# Nanobody variants against a Panagrolaimus glutathione transferase

Target sequence: MENAQIDSIFDIYKDAFKEAAGIYMWVKSPYYNQVPVFYHEIVEKQYGKLEDMKPKYDEAIEFYWPLIQKRLDKSGTGFFVSKLSWADFFLADKIETAMNLDENFEKKFPKMIEYKNRIHSEPKIQEYLKNRKESFY

Starting nanobody, numbered sequentially along the chain: QVQLQESGGGLVQAGGSLRLSCAASGNSFSLRFMGWYRQAPGKEREFVAAISNKGVTGYADSVKGRFTISRDNAKNTVYLQMNSLKPEDTAVYYCASLLGRYWGQGTQVTVSS

Co-folded model of the target and the binder:
Amino acid sequence: MENAQIDSIFDIYKDAFKEAAGIYMWVKSPYYNQVPVFYHEIVEKQYGKLEDMKPKYDEAIEFYWPLIQKRLDKSGTGFFVSKLSWADFFLADKIETAMNLDENFEKKFPKMIEYKNRIHSEPKIQEYLKNRKESFY
Amino acid sequence: QVQLQESGGGLVQAGGSLRLSCAASGNSFSLRFMGWYRQAPGKEREFVAAISNKGVTGYADSVKGRFTISRDNAKNTVYLQMNSLKPEDTAVYYCASLLGRYWGQGTQVTVSS
């Protein structure tokens, strides 16, 4: 069922980016600069410095995005499943994050950039978000 | 979708002890770094203690040696053991998750001299 395929990309993403890889993304975000400095010490004690986290982030990128690209190609629809779904907006958002954190992401995954741009151009994004609230679960 | 509920506050004599609890719900990332903040009347909210999901802790200088933060990951509950309480510890104590992005309603701690 398409809902199981959609749920799997959320679960696979969380698994791939759960430890140091996930923390790397957060530490690089503007939000991290807004937390008390003491939390930076706890994060560094638990996960190391950015140079220790980045290889784990790179591993997660090289695992996740080839998987998504393969599944997108197999769908053959230009969407992750048979039609526009929350999966497409989730993925487009995460592609944007990856582009912001890795200057080489577009070169590695040009089809992901094309997909993101198409989804961000969807004229029904507001209608989908409204319907997602009512049917997502 | 983080929910935090503090309990355990109250009135205590100086030199006494209290144990605060915070029942938490949310995804594993949002609950990875939990902590306590406090706000006394007319003062800014200040950091008290924090703990990671792996037990890495940290404390504000004003509470080191007197307060102990701990957590029970199976129950998603964070505790603050407060010993040797002083009148300057009087405040509303807030449980926080994701490094202070989410807050509970707070619990009043009053330390009488």

All structures and binding outcomes described here were computational predictions, and none was measured.

## S52V and L98V

S52V in CDR2 and L98V in CDR3 together ranked worse than the starting nanobody, which remained the working design. Neither molecule could be placed reliably on the target, so contacts offered no explanation.

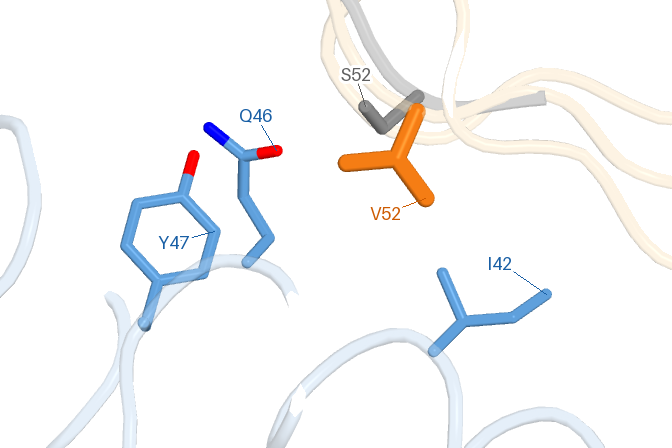
S52V near target Ile42, Gln46 and Tyr47, with the old side chain gray, the new one orange and target residues blue. Only one of the repeated predictions is pictured each time, with dashes for its possible hydrogen bonds; only those that persist from model to model count as bonds in the text.

## G58P

The CDR2 replacement G58P underperformed in silico and was dropped. Proline restricts the backbone far more than glycine, but with the binding mode still uncertain, the cause was unclear.

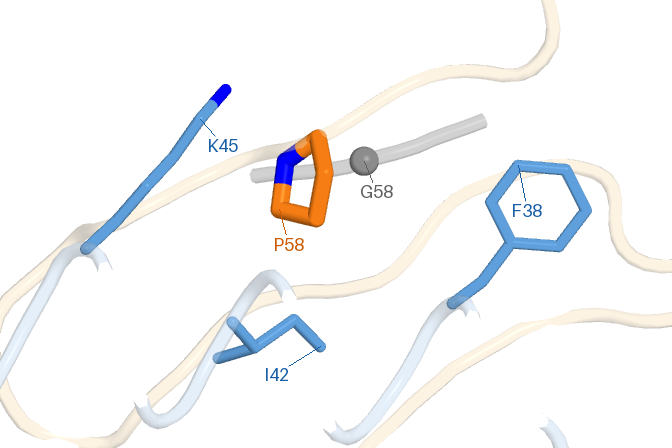
G58P near target Phe38, Ile42 and Lys45.

## V56I and G58S

Combining V56I and G58S in CDR2 gave a predicted gain and a new working design. A well-defined pose emerged, in which binder Ile56 rested against target Ile42, Lys45 and Gln46, while binder Ser58 hydrogen-bonded to target Glu41 and touched Ile42. The larger hydrophobic group and the new hydroxyl both plausibly suited this helix, though their contributions were not separated.

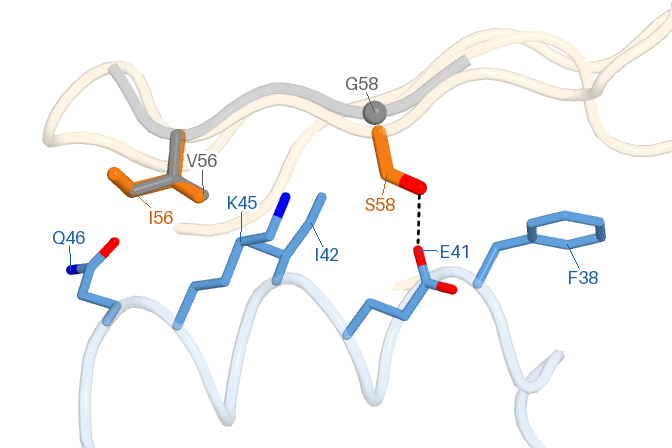
V56I and G58S with target Phe38, Glu41, Ile42, Lys45 and Gln46.

## L98G

L98G in CDR3 ranked lower and was not kept. Binder Leu98 had lain against target Trp26, and with glycine the pose became uncertain. Removing the side chain probably cost hydrophobic contact and may have loosened the loop.

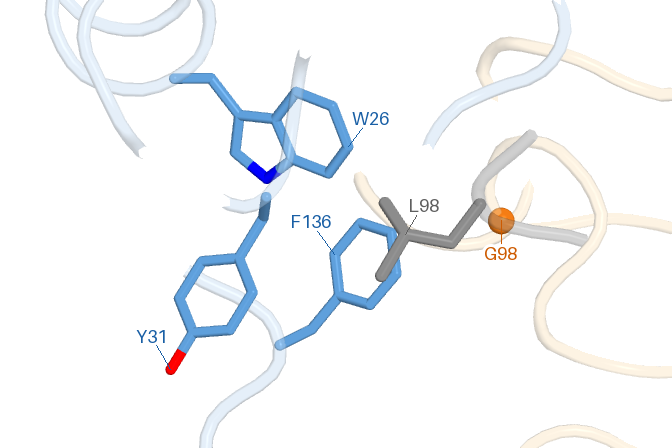
L98G near target Trp26, Tyr31 and Phe136.

## R32L

R32L in CDR1 left the ranking about the same, and the working design stood. Binder Arg32 had hydrogen-bonded to target Tyr47 and the backbone of target Lys18. Leucine instead met target Ile23, as did neighboring binder Phe33, so nonpolar contact may have offset the lost bonds.

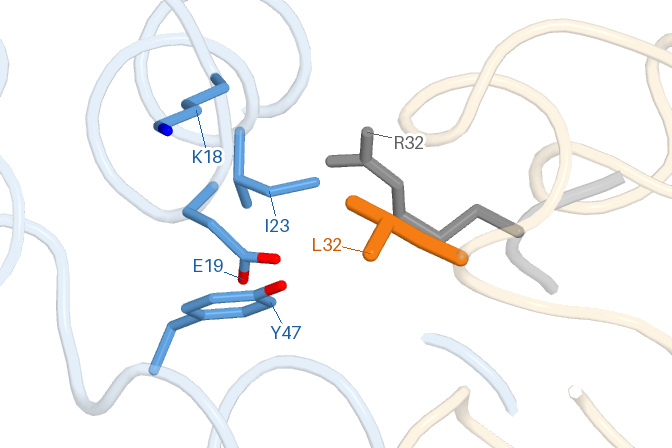
R32L with target Lys18, Glu19, Ile23 and Tyr47.

## K54R and I56P

The CDR2 pair K54R and I56P ranked far worse and was discarded. Binder Lys54 had formed a salt bridge with target Glu19 and touched Gln46, while binder Ile56 covered the adjoining helix surface. The variant had no dependable pose. Arginine preserved the charge, making proline's backbone constraint a plausible but untested cause.

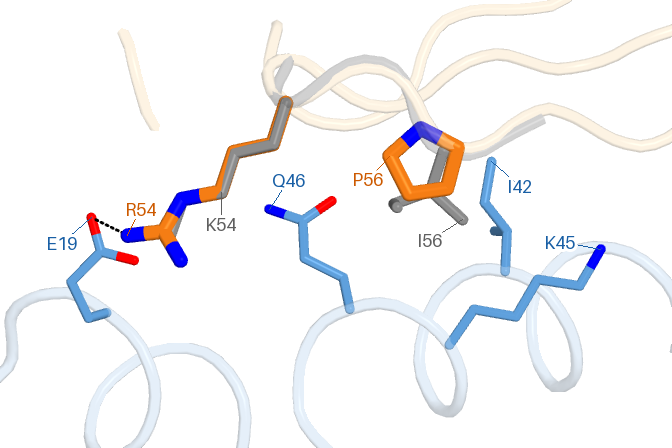
K54R and I56P near target Glu19, Ile42, Lys45 and Gln46.

## R32P and S58A

R32P with S58A was predicted to weaken binding, so neither was retained. Binder Pro32 lost arginine's hydrogen bonds and only grazed target Tyr47. Binder Ala58 touched target Phe38 and Ile42 but could not bond to Glu41. Elsewhere, binder Phe47 reached target Pro36 and binder Phe29 left target Trp26. Either replacement could have caused the loss.

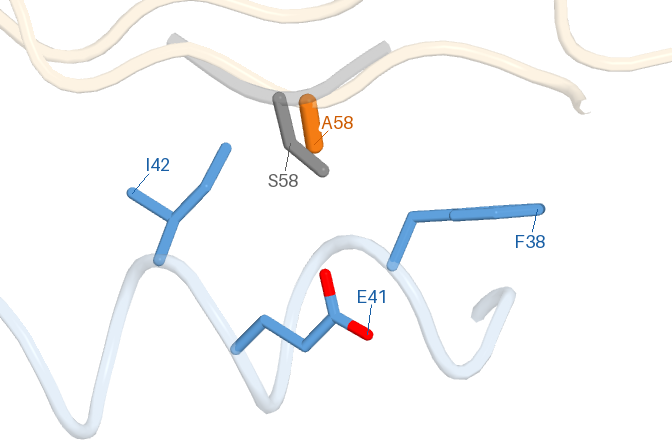
S58A with target Phe38, Glu41 and Ile42.

## L99I

L99I in CDR3 outperformed the working design in silico and succeeded it. Binder Leu99 had contacted target Trp26, Tyr32, Val35 and Tyr39, whereas isoleucine kept only Trp26. Binder Phe29 moved from target Trp26 to Lys18 and Gly22, binder Arg32 gained a salt bridge with target Glu19, and binder Ser58 left target Ile42. The benefit may therefore have come from reseating the nanobody.

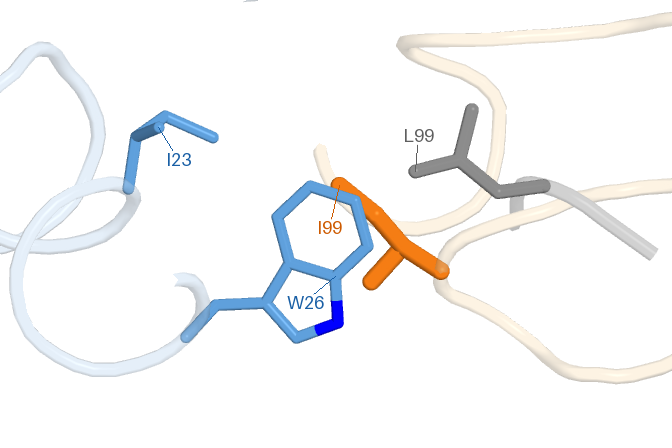
L99I with target Ile23 and Trp26, the old binder superposed on the new pose.

## R32N

R32N made no appreciable difference to the ranking and was not adopted. Asparagine only brushed target Ile23 and Tyr47, giving up arginine's hydrogen bonds and its salt bridge with target Glu19. Binder Phe29 also left target Lys18, and binder Arg101 lost a hydrogen bond to target Tyr31. These interactions were apparently dispensable.

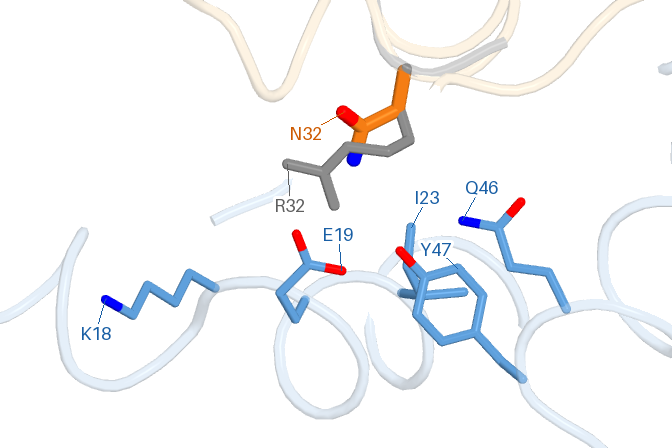
R32N with target Lys18, Glu19, Ile23, Gln46 and Tyr47.

## F29M and S58L

A large predicted loss followed F29M in CDR1 with S58L in CDR2, and both were dropped. Binder Phe29 had spanned target Lys18, Gly22 and Ile23, but methionine reached only Ile23. Binder Leu58 lay against target Phe38, Glu41 and Ile42 without serine's hydrogen bond, and binder Tyr37 and Ala50 lost contact with target Pro36 and Tyr39, respectively. Losing the ring or placing a greasy group beside a carboxylate could each have contributed.

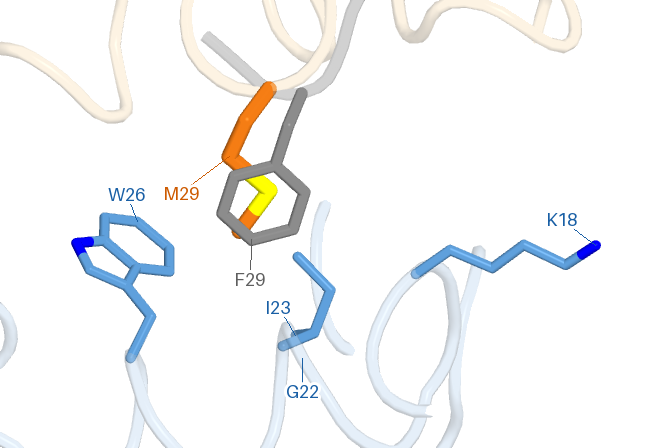
F29M with target Lys18, Gly22, Ile23 and Trp26.

## M34D

M34D in CDR1 ranked far lower and was rejected. Binder Met34 had only skimmed target Tyr39, yet aspartate left the pose unresolved. This position usually faces the nanobody core, where a charge could disturb the fold.

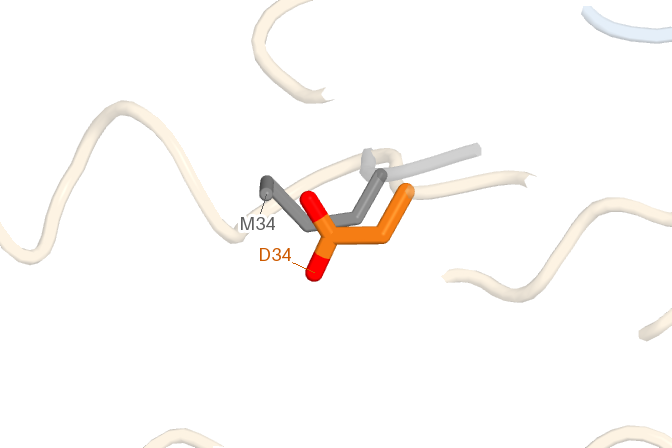
M34D, with no target residue close enough to be drawn.

## R101W

The CDR3 replacement R101W was predicted to weaken binding greatly and was set aside. Binder Arg101 had lain against target Tyr31 and hydrogen-bonded to it. With tryptophan no reliable pose remained, perhaps because the rigid ring fitted poorly where a flexible cation had sat.

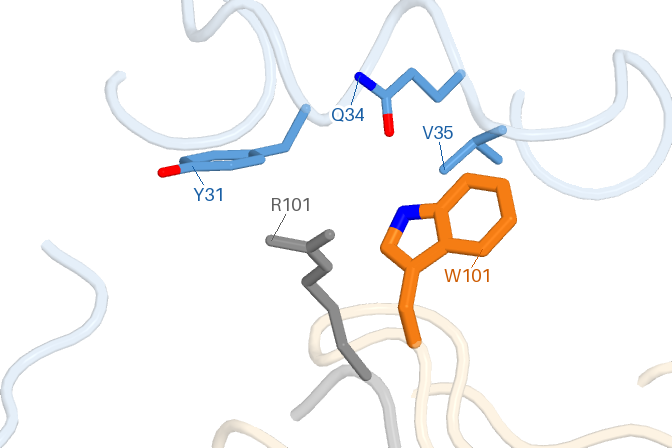
R101W near target Tyr31, Gln34 and Val35.

## R101K

R101K ranked worse, so arginine stayed. Binder Lys101 kept contact with target Tyr31 but not the hydrogen bond, while binder Arg32 added contact with target Tyr47. Charge alone was apparently insufficient, and arginine's flat guanidinium group may have suited the aromatic ring better.

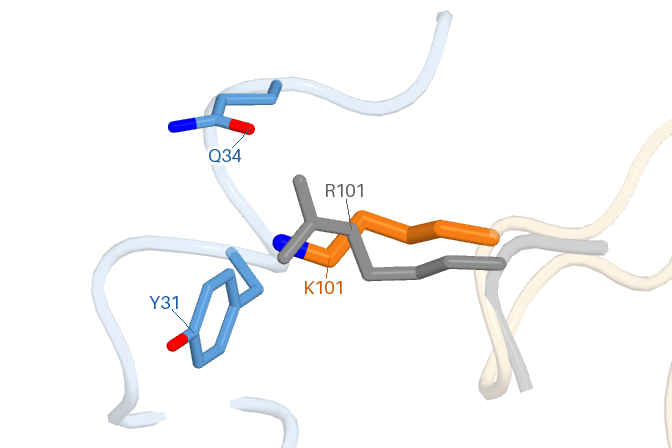
R101K with target Tyr31 and Gln34.

## L98Y and R101P

Together, L98Y and R101P underperformed by a wide margin in silico and were not kept. Binder Leu98 had nestled among target Trp26, Val35 and Tyr39, with binder Arg101 against target Tyr31, but the variant could not be placed with confidence. Tyrosine may have crowded the site, or proline may have distorted CDR3.

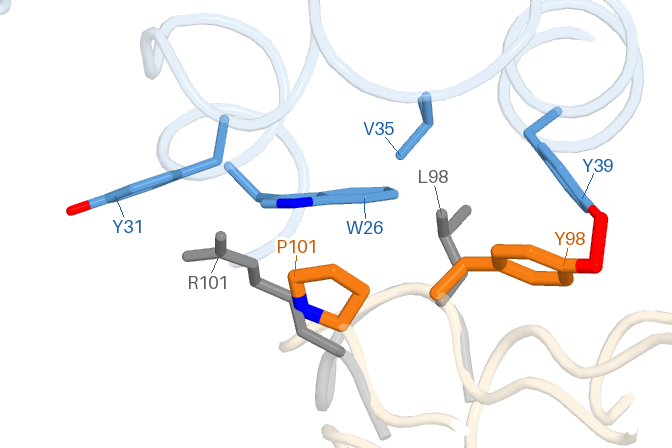
L98Y and R101P near target Trp26, Tyr31, Val35 and Tyr39.

## Y59F and I99V

Y59F in CDR2 with I99V in CDR3 ranked far worse, leaving the working design unchanged. Binder position 59 lost its faint contact with target Phe38, while binder Val99 added target Val35 and Tyr39 to Trp26. Binder Phe29 returned from target Lys18 and Gly22 to Trp26, and binder Arg32 lost its salt bridge. This resembled the arrangement before L99I, but did not explain the size of the loss or which replacement caused it.

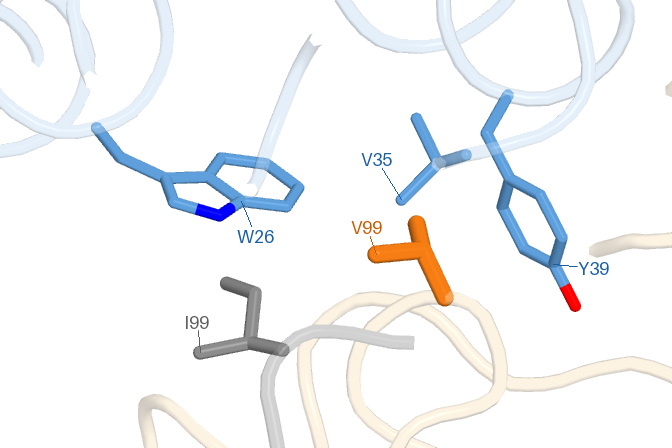
I99V with target Trp26, Val35 and Tyr39, the old binder superposed on the new pose.

## L98V

L98V alone was predicted to strengthen binding and entered the working design. Valine kept leucine's contacts with target Trp26, Val35 and Tyr39. Binder Phe33 gained contact with target Ile23, binder Tyr37 hydrogen-bonded to target Tyr39, and binder Ser58 regained target Ile42. The shorter side chain may have allowed closer seating while keeping hydrophobic contact that glycine could not. Its earlier loss had come alongside S52V and in a different background.

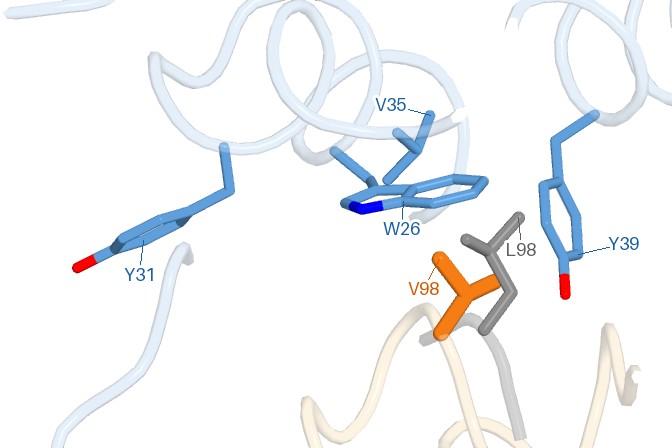
L98V with target Trp26, Tyr31, Val35 and Tyr39.

## R32I and T57R

R32I in CDR1 with T57R in CDR2 ranked higher, and both were carried forward. Binder Ile32 traded arginine's polar bonds for glancing contacts with target Glu19, Ile23, Gln46 and Tyr47. Binder Arg57, like threonine, only brushed target Ile42. Binder Asn53 gained a hydrogen bond to target Glu19, while binder Phe29 left target Lys18. The new bond may have helped, but neither replacement could be credited individually.

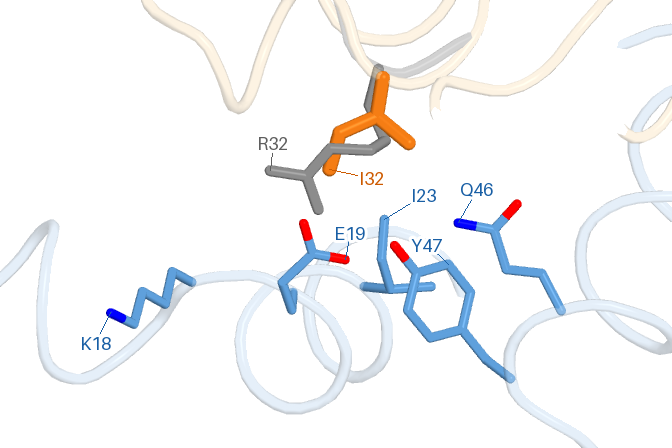
R32I with target Lys18, Glu19, Ile23, Gln46 and Tyr47.

## The resulting design

The best design carried R32I, V56I, T57R, G58S, L98V and L99I. It ranked far better than the start, and its interface was predicted with confidence.

Final sequence: QVQLQESGGGLVQAGGSLRLSCAASGNSFSLIFMGWYRQAPGKEREFVAAISNKGIRSYADSVKGRFTISRDNAKNTVYLQMNSLKPEDTAVYYCASVIGRYWGQGTQVTVSS

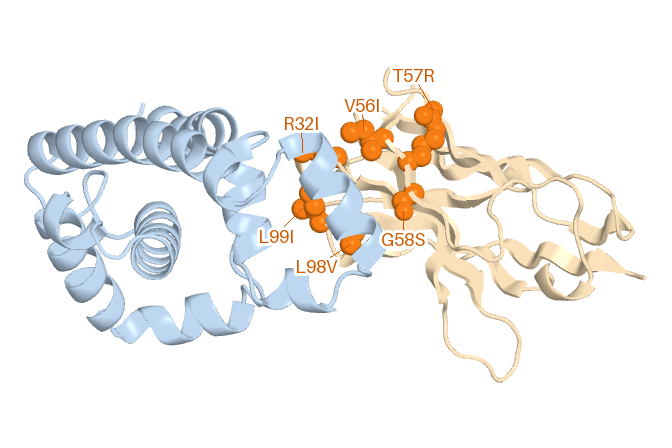
The final complex, with the target pale blue, the binder pale orange and side chains differing from the start as orange spheres.

The predictions favored an aromatic and aliphatic center against a largely helical target surface. Binder Phe33 contacted target Ile23, Trp26, Tyr39, Ile42, Val43 and Tyr47, and binder Phe29 covered target Gly22 and Ile23. Binder framework residues Tyr37 and Phe47 met target Pro36 and Tyr39, with binder Ala50 also against Tyr39. In CDR3, the β-branched Val98 and Ile99 were preferred against target Trp26, and Arg101 against target Tyr31.

In CDR2, the favored pattern placed binder Ile56 on target Ile42, Lys45 and Gln46, flanked by polar groups. Binder Ser52 and Asn53 hydrogen-bonded to target Gln46, Asn53 also to target Glu19, and binder Ser58 to target Glu41, while binder Lys54 lay against target Gln46. Binder position 32 tolerated both polar and aliphatic side chains.

The predictions disfavored glycine at binder position 98, aspartate at 34, and lysine or tryptophan at 101. Every variant that introduced proline or removed the Ser58 hydroxyl also ranked lower, although most of these carried a second replacement.